# A nanobody against an Actinomycetaceae ATP-binding protein

The target is an ATP-binding protein from Actinomycetaceae, possibly a single domain of it: MIIQIGITGVTRELSFEVKMSEDELFSKVREALEGKTNLEFTDAKERRVIIPSDKLGYVLVAESKRGPVGFTV

The starting binder is a 125-residue nanobody: QVQLQESGGGLVQAGGSLRLSCAASGRLDSDISFGWFRQAPGKEREFVATINWRRGYTYYTDSVKGRFTISRDNAKNTVYLQMNSLKPDDTAVYYCAAVPARGAILLSEDFYRYWGQGTQVTVSS

Here is the predicted structure of the unmutated complex.
Amino acid sequence: MIIQIGITGVTRELSFEVKMSEDELFSKVREALEGKTNLEFTDAKERRVIIPSDKLGYVLVAESKRGPVGFTV
Amino acid sequence: QVQLQESGGGLVQAGGSLRLSCAASGRLDSDISFGWFRQAPGKEREFVATINWRRGYTYYTDSVKGRFTISRDNAKNTVYLQMNSLKPDDTAVYYCAAVPARGAILLSEDFYRYWGQGTQVTVSS
């Protein structure tokens, strides 16, 4: 699943591939915002992502990208 | 294109209730998300509440939690903001906003593509 994260006051969005479901993503984001803690996860490339909840502008699920003509890239 | 029209604003005494409506028209995809923002005189516009279309996920700014409820009527293409236990600090122009996105949580006004004209809410003491 590809997600896009916007940082408050920053026009460039961040993009990550993650192996969690939409429901898992919502739960993580809500927990971070309600607890005023960091949003933390590991992306599909084994990178640790840590974002302070007060900097979150948005978190959205992007459409999956496909290679040309239906091939897996 | 999506067009948004707010209604339901007005003058109310502190402790009272109002329900704001945001009627959406035009091309509506199943993956459109909505939010409410407000702007008090002399202040920056601030986030109030958001609702995700597909899953119905909601999130509220702390100052309205437990008092305001965002909801959506898919049959009428209308989003509501039920405002209970109103306080003078809730006085503002309230804006409905929308974006064609599946979003989990959408807090920044910079992300919303379509905006209504605003409706005035005035809470007297």
């Amino acid at each position: 699943m590809i997600i896009q994260i916007g940082i408050t006051g920053v026009t460039r969005e961040l993009s990550f591939e993650v192996k969690m479901s939409e429901d898992e993503l919502f739960s993580k984001v809500r927990e971070a915002l309600e607890g005023k803690t960091n949003l933390e996860f590991t992306d599909a490339k084994e990178r640790r992502v840590i974002i302070p909840s007060d900097k979150l502008g948005y978190v959205l699920v992007a459409e999956s990208k496909r290679g040309p003509v239906g091939f897996t890239v | 294109q999506v067009q948004l029209q707010e209604s339901g604003g007005g003058l109310v005494q502190a402790g009272g209730s109002l329900r704001l409506s945001c009627a959406a028209s035009g091309r509506l995809d199943s993956d459109i998300s909505f939010g409410w923002f407000r702007q008090a005189p002399g202040k920056e516009r601030e986030f109030v509440a958001t609702i995700n279309w597909r899953r119905g996920y909601t999130y509220y700014t702390d100052s309205v939690k437990g008092r305001f409820t965002i909801s959506r009527d898919n049959a009428k293409n209308t989003v509501y903001l039920q405002m209970n236990s109103l306080k003078p600090d809730d006085t503002a122009v309230y804006y409905c906003a929308a974006v064609p996105a599946r979003g989990a949580i959408l807090l920044s006004e910079d992300f919303y593509r379509y905006w209504g004209q605003g409706t005035q809410v005035t809470v007297s003491s």

The site combines a helical face, from target Glu22 to Glu34, with a strand running from Gly57 to Val61 and nearby residues. The binder's CDR2 meets the helix, while its CDR3 pairs with the strand through backbone hydrogen bonds. Numbering is sequential along each chain, with no antibody scheme.

Every structure and binding outcome described here is computed, not measured. Each round edits the binder and compares the result with the reference, the best design so far.

## CDR3 and the target strand

Does p.Leu106Ile improve predicted binding over the starting design? No, it is on a par, and the reference stays. Leucine packs against target Tyr58, and isoleucine does the same while also reaching Leu60. Either hydrophobic shape appears to suit this surface.

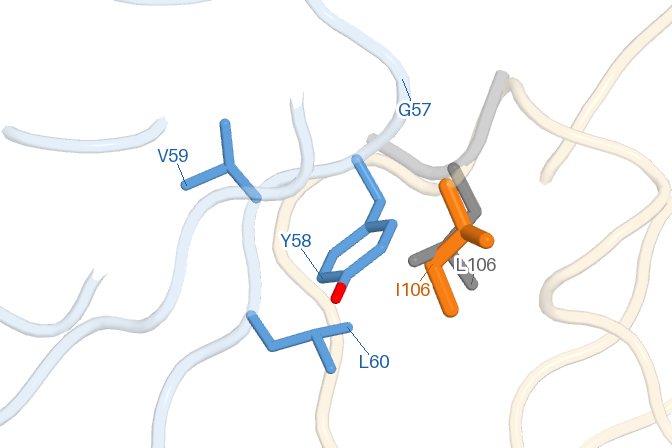
Close-up of p.Leu106Ile beside target Tyr58 and Leu60, with the old side chain gray, the new one orange and target residues blue. Only one of the repeated predictions is pictured each time, with dashes for its possible hydrogen bonds; the text goes by what most predictions agree on, which may be fewer bonds.

How do p.Gly103Ser, p.Leu106Ile and p.Ser108Gly together affect the computed favourability of binding? It goes up, and all three carry forward. Ser103 grazes target Val59, Leu60 and Val61, as glycine did, and now brushes Phe26. Ile106 stays on Tyr58. Gly108 gives up packing against target Gly57 but keeps the backbone hydrogen bond to it. These small shifts do not explain the gain, and no single edit can be credited.

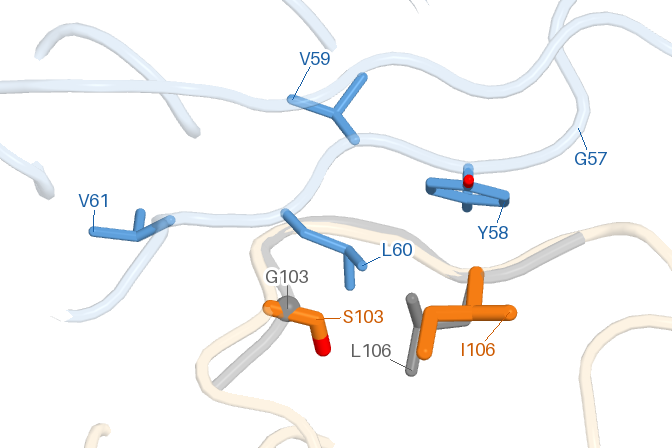
Close-up of p.Gly103Ser and p.Leu106Ile along target residues Gly57 to Val61.

What do p.Arg55Asn, p.Ser103Leu and p.Ala104Phe do to predicted affinity? They lower it and are dropped. In the reference, CDR2's Arg55 forms salt bridges with target Glu22 and Asp23, while Ser103 and Ala104 lightly touch Phe26 and the strand. The variant has no reliable modelled placement. Lost charge pairing or crowding from two larger side chains could be responsible, but this round cannot separate them.

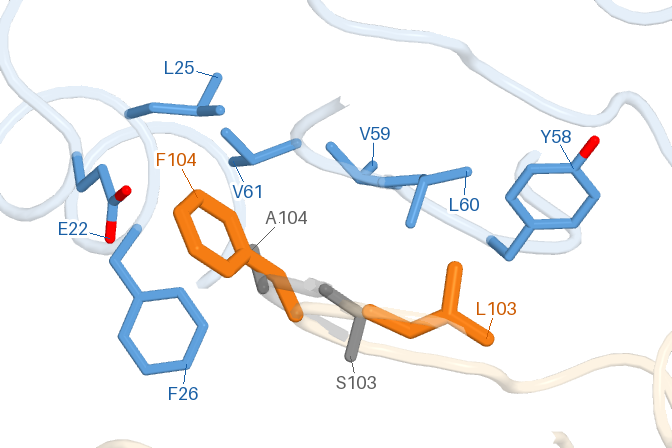
Close-up of p.Ala104Phe and p.Ser103Leu near target Glu22, Phe26 and Val59 to Val61.

## CDR2 and the target helix

Does p.Tyr57Lys compromise predicted binding? Yes, and the reference stands. Binder Tyr57 packs against target Glu22 and Phe26 and hydrogen-bonds to Asp23. With lysine, the position of the binder becomes uncertain. A positive charge might seem suited to the two acids, but a flexible, charged chain is probably a poor partner for the Phe26 ring.

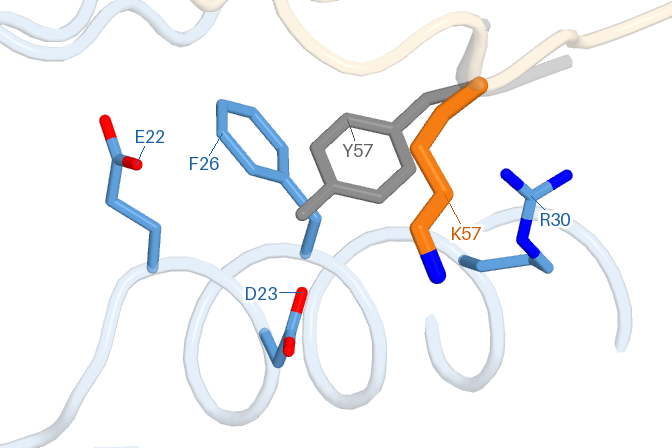
Close-up of p.Tyr57Lys with target Glu22, Asp23, Phe26 and Arg30.

Following p.Tyr57Leu, how does the binder compare? It is predicted to bind better and becomes the reference. Leucine keeps the packing on target Phe26 while giving up tyrosine's contacts with Glu22 and Asp23. Next door, binder Thr58 gains a backbone hydrogen bond to target Arg30. A compact hydrophobic side chain may let the loop settle more comfortably against the helix.

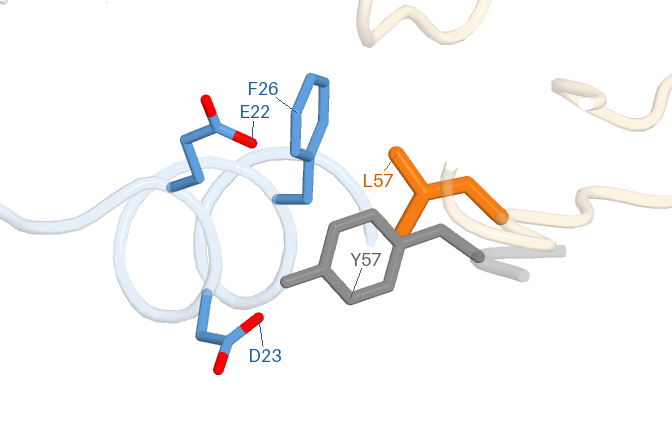
Close-up of p.Tyr57Leu with target Glu22, Asp23 and Phe26.

Is p.Tyr59Gly predicted to be beneficial, detrimental or neutral? Strongly detrimental, so tyrosine stays. Binder Tyr59 rests on target Leu33, and without its side chain no dependable complex emerges. Glycine removes a broad packing surface and makes the backbone more flexible, either of which could undermine the fit.

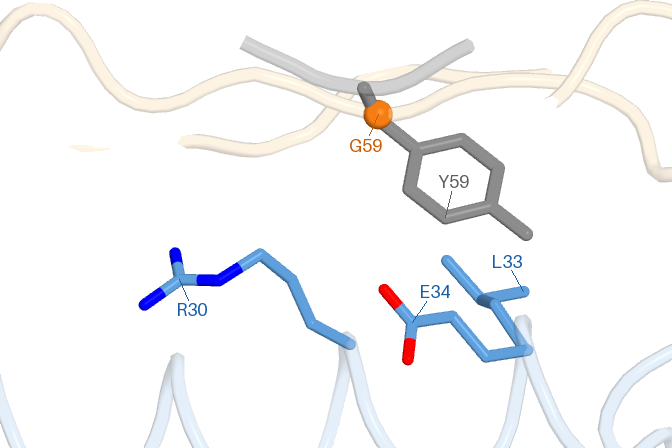
Close-up of p.Tyr59Gly with target Arg30, Leu33 and Glu34.

Do p.Tyr59Asn, p.Ser103Leu and p.Gly108Pro improve on the reference? No, predicted binding declines sharply, and none is kept. In the reference, Tyr59 covers target Leu33, and Ser103 hydrogen-bonds to Glu22, packs on Phe26 and Val61, and pairs with the Val61 backbone. Gly108 pairs with target Gly57. The variant cannot be placed with confidence. Asparagine offers little hydrophobic surface, leucine adds bulk, and proline lacks a backbone NH, so any of the three could contribute.

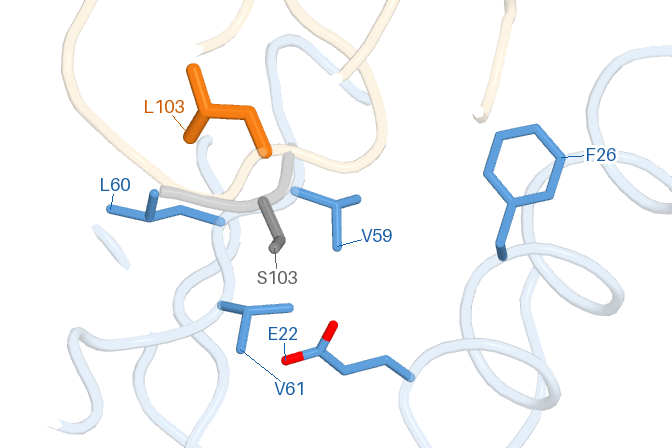
Close-up of p.Ser103Leu with target Glu22, Phe26 and Val59 to Val61.

How does p.Asn52Ser affect the computed favourability of binding? It goes up, and the edit is kept. Neither residue makes a lasting contact with the target. However, the salt bridges to target Glu22 and Asp23 pass from binder Arg55 to Arg54, and Tyr59 gains packing against Arg30. The effect seems indirect, perhaps through the smaller serine allowing CDR2 to rearrange.

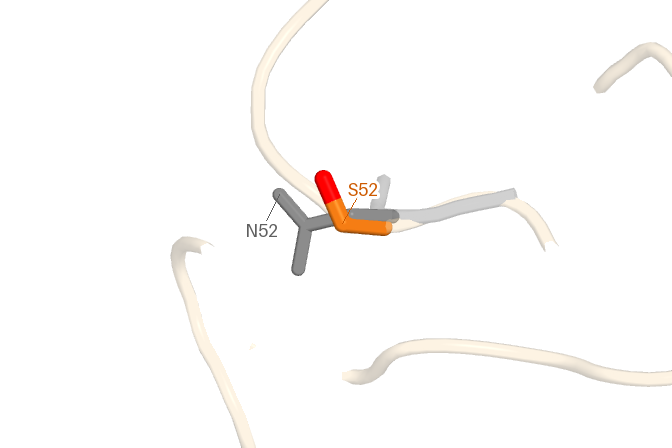
Close-up of p.Asn52Ser, with no target residue near enough to be drawn.

What does p.Leu57Tyr do to predicted affinity? It lowers it, so leucine remains. The restored tyrosine keeps target Phe26, adds packing on Glu22 and Asp23, and hydrogen-bonds to both the side chain and backbone of Asp23. Meanwhile, binder Thr58 and Tyr59 lose their contacts with target Arg30, and Arg55 replaces Arg54 at Asp23. Extra contacts at one position apparently fail to repay what its neighbours lose.

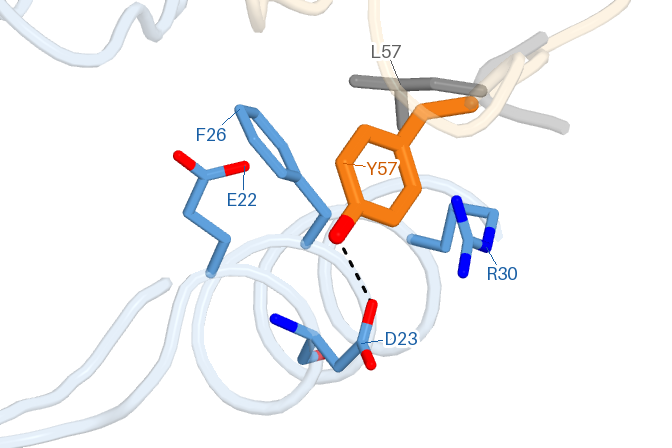
Close-up of p.Leu57Tyr with target Glu22, Asp23, Phe26 and Arg30.

## Along the strand, its flanking loops and the helix

Does p.Ala104Gly compromise predicted binding? Yes, and alanine is retained. Its methyl group packs against target Leu60, whereas glycine only skims Phe26, Val59 and Leu60. Binder Ile106 picks up Leu60, but Ser103 loses Phe26, and the Asp23 salt bridge moves from Arg54 to Arg55. The methyl probably both fills a small space and steadies this stretch of CDR3.

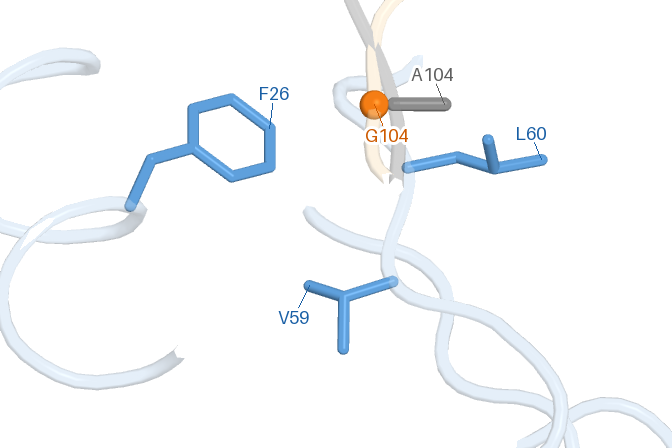
Close-up of p.Ala104Gly with target Phe26, Val59 and Leu60.

Following p.Asp110Glu, how does the binder compare? It is expected to bind better and takes over as the reference. In CDR3, Asp110 has no persistent target contact, while Glu110 hydrogen-bonds to the backbone of target Gly9. The charge is unchanged, so the likely benefit is the reach provided by one more methylene group.

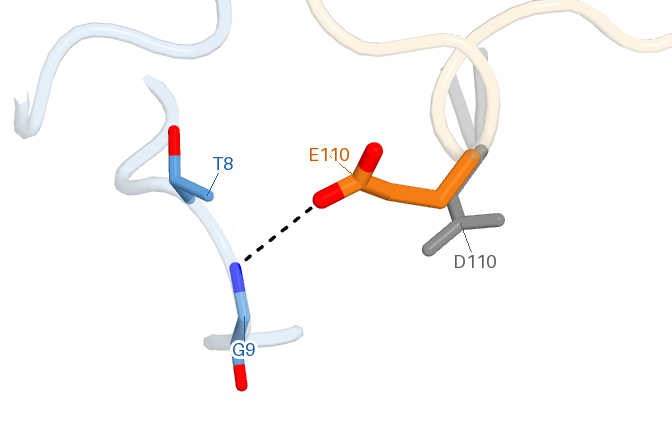
Close-up of p.Asp110Glu beside target Thr8 and Gly9.

Is p.Tyr59Lys predicted to be beneficial, detrimental or neutral? Strongly detrimental, and it is discarded. Tyrosine packs against both target Arg30 and Leu33, but lysine keeps only Leu33. A new backbone hydrogen bond from binder Gly56 to Arg30 does not compensate. Lysine brings a positive charge near that arginine and, like glycine and asparagine, lacks the broad ring that this spot seems to favour.

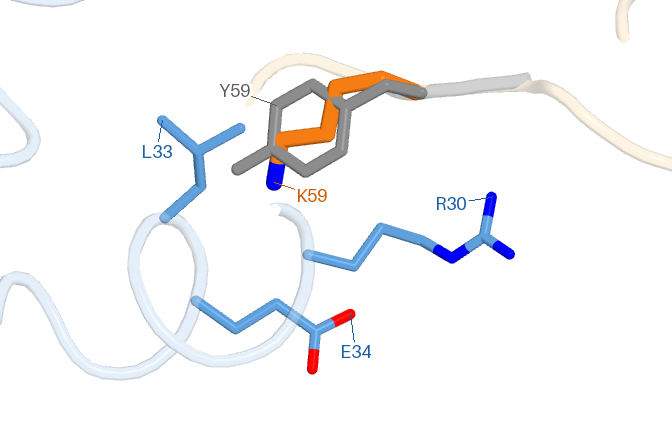
Close-up of p.Tyr59Lys with target Arg30, Leu33 and Glu34.

Do p.Arg102Tyr, p.Ile105Tyr and p.Phe111Tyr improve on the reference? No, predicted binding falls steeply, and all three are dropped. Arg102 only grazes target Glu63, whereas Tyr102 packs on Ser64 and Arg66. Tyr105 keeps isoleucine's contacts with Phe26 and the Val59 backbone, adding Val29 and a hydrogen bond to Arg30. Tyr111 retains Gly57 and Tyr58 but trades packing on Gly6 for a hydrogen bond to the Ile7 backbone.

The binder also shifts: Arg54 loses its packing on target Glu22 and Tyr59 its packing on Arg30, although Arg55 gains a salt bridge to Asp23. The new contacts may come at the expense of overall fit, but this round cannot assign the cost to one edit.

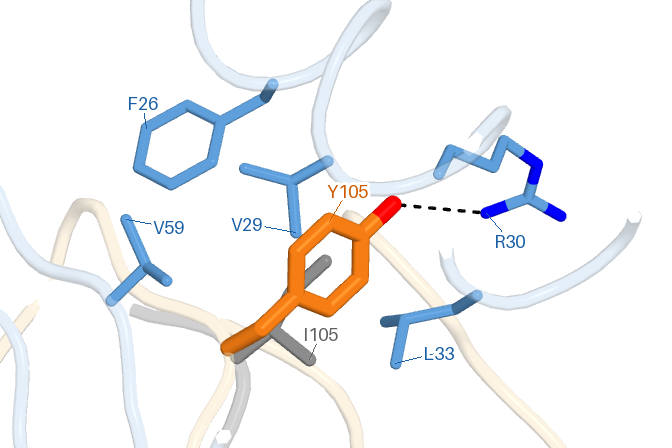
Close-up of p.Ile105Tyr with target Phe26, Val29, Arg30, Leu33 and Val59.

How does p.Asp31Asn affect the computed favourability of binding? It is essentially unaffected, and the reference keeps aspartate. This CDR1 residue lies near the like charge of target Glu63, and asparagine replaces that pairing with a hydrogen bond. The chemistry looks better, but surrounding water may make both interactions unimportant.

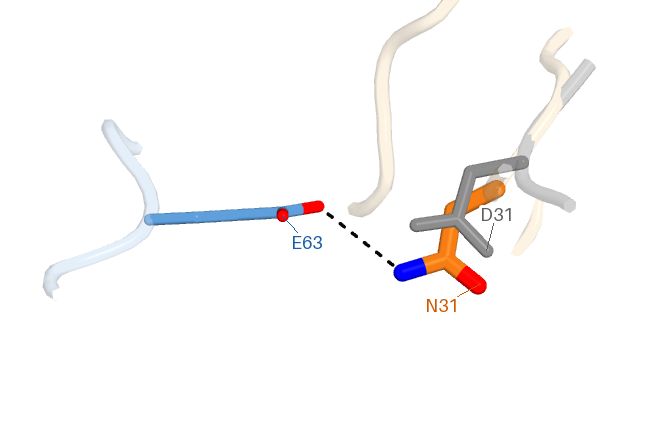
Close-up of p.Asp31Asn beside target Glu63.

What does p.Ser103Thr do to predicted affinity? It raises it, and the edit carries forward. Threonine loses serine's hydrogen bond to target Glu22, keeps the packing and backbone pairing with Val61, and adds packing on Phe26. Binder Arg55 regains salt bridges to Glu22 and Asp23, and Arg102 settles against Glu63, while Arg54 stops packing on Glu22. Threonine's branched shape suits a strand, and its methyl plausibly fills space without the bulk of leucine.

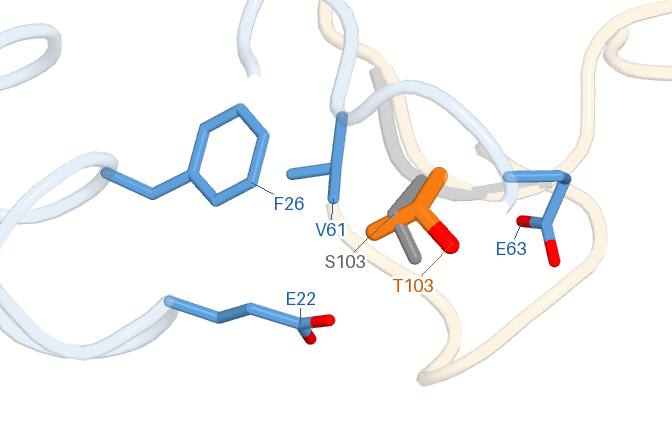
Close-up of p.Ser103Thr with target Glu22, Phe26, Val61 and Glu63.

Does p.Phe111Met compromise predicted binding? Yes, severely, so phenylalanine stays. Its ring spans target Gly6, Ile7, Gly57 and Tyr58, of which methionine retains only Tyr58. Binder Glu110 also loses its hydrogen bond to Gly9, though Thr103 gains packing on Glu22. Glycines leave the target backbone exposed, and a flat ring probably covers it better than a flexible chain.

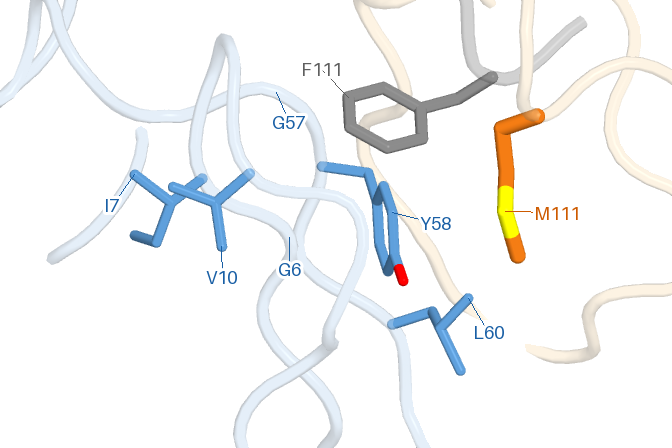
Close-up of p.Phe111Met with target Gly6, Ile7, Gly57 and Tyr58.

Following p.Ile105Tyr on its own, how does the binder compare? It is predicted to bind far worse, and isoleucine is kept. Both residues pack on target Phe26 and pair with the Val59 backbone, and tyrosine also reaches Val29. Elsewhere, the salt bridges from binder Arg55 to Glu22 and Lys65 to Glu34 disappear, as does Phe111's packing on Ile7. These scattered losses suggest that the ring is too large for the space between helix and strand.

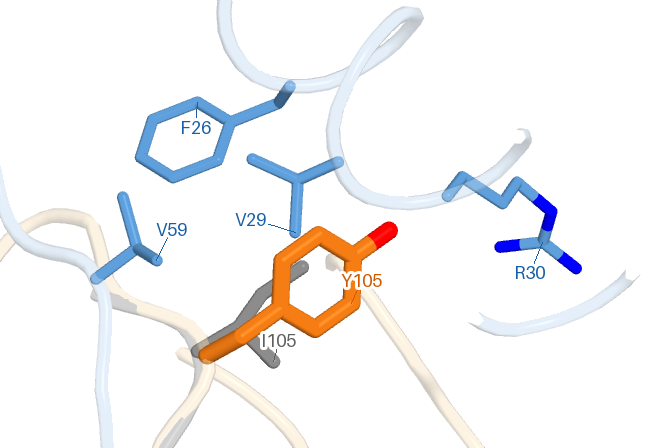
Close-up of p.Ile105Tyr with target Phe26, Val29, Arg30 and Val59.

## What this target wants

The best design overall carries p.Asn52Ser, p.Tyr57Leu, p.Gly103Thr, p.Leu106Ile, p.Ser108Gly and p.Asp110Glu. It is predicted to bind far better than the starting nanobody, with a confidently modelled interface.

Its sequence is: QVQLQESGGGLVQAGGSLRLSCAASGRLDSDISFGWFRQAPGKEREFVATISWRRGLTYYTDSVKGRFTISRDNAKNTVYLQMNSLKPDDTAVYYCAAVPARTAIILGEEFYRYWGQGTQVTVSS

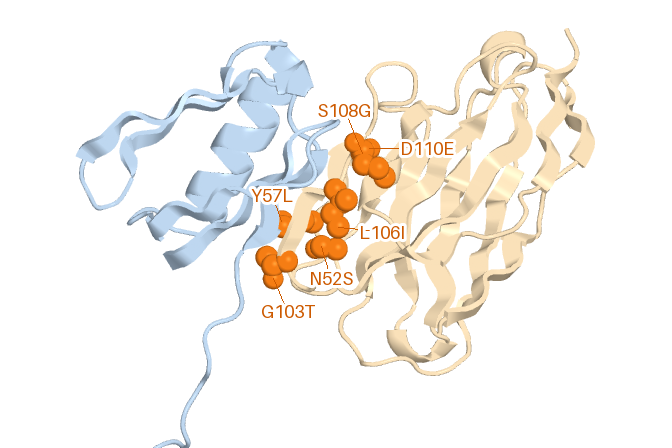
The whole final complex, with the target pale blue, the binder pale orange and side chains that differ from the start as orange spheres.

The predictions favour a CDR3 that pairs with the target strand, using the backbones of binder residues 103, 105, 107 and 108 against Val61, Val59 and Gly57. Compact side chains suit this stretch: threonine at 103, alanine at 104, isoleucine at 105, and leucine or isoleucine at 106. Beyond it, glutamate at 110 reaches target Gly9, and phenylalanine at 111 covers the glycine-rich patch beside Tyr58.

On the helix, the predictions favour binder Leu57 against Phe26 and Tyr59 against Leu33, with serine at 52 acting indirectly. Complementary charges surround this core: binder Arg54 and Arg55 meet the Glu22 and Asp23 pair, Arg102 meets Glu63, Lys65 meets Glu34, and Asp62 meets Lys36. None of these charged binder residues is tested alone.

The modelled outcomes argue against lysine or tyrosine at 57, removing the rings at 59 or 111, glycine at 104 and tyrosine at 105. Leucine at 103 is doubtful too, although it appears only alongside other edits. An added contact is no guarantee of better predicted binding, especially when the rest of the interface loses its fit.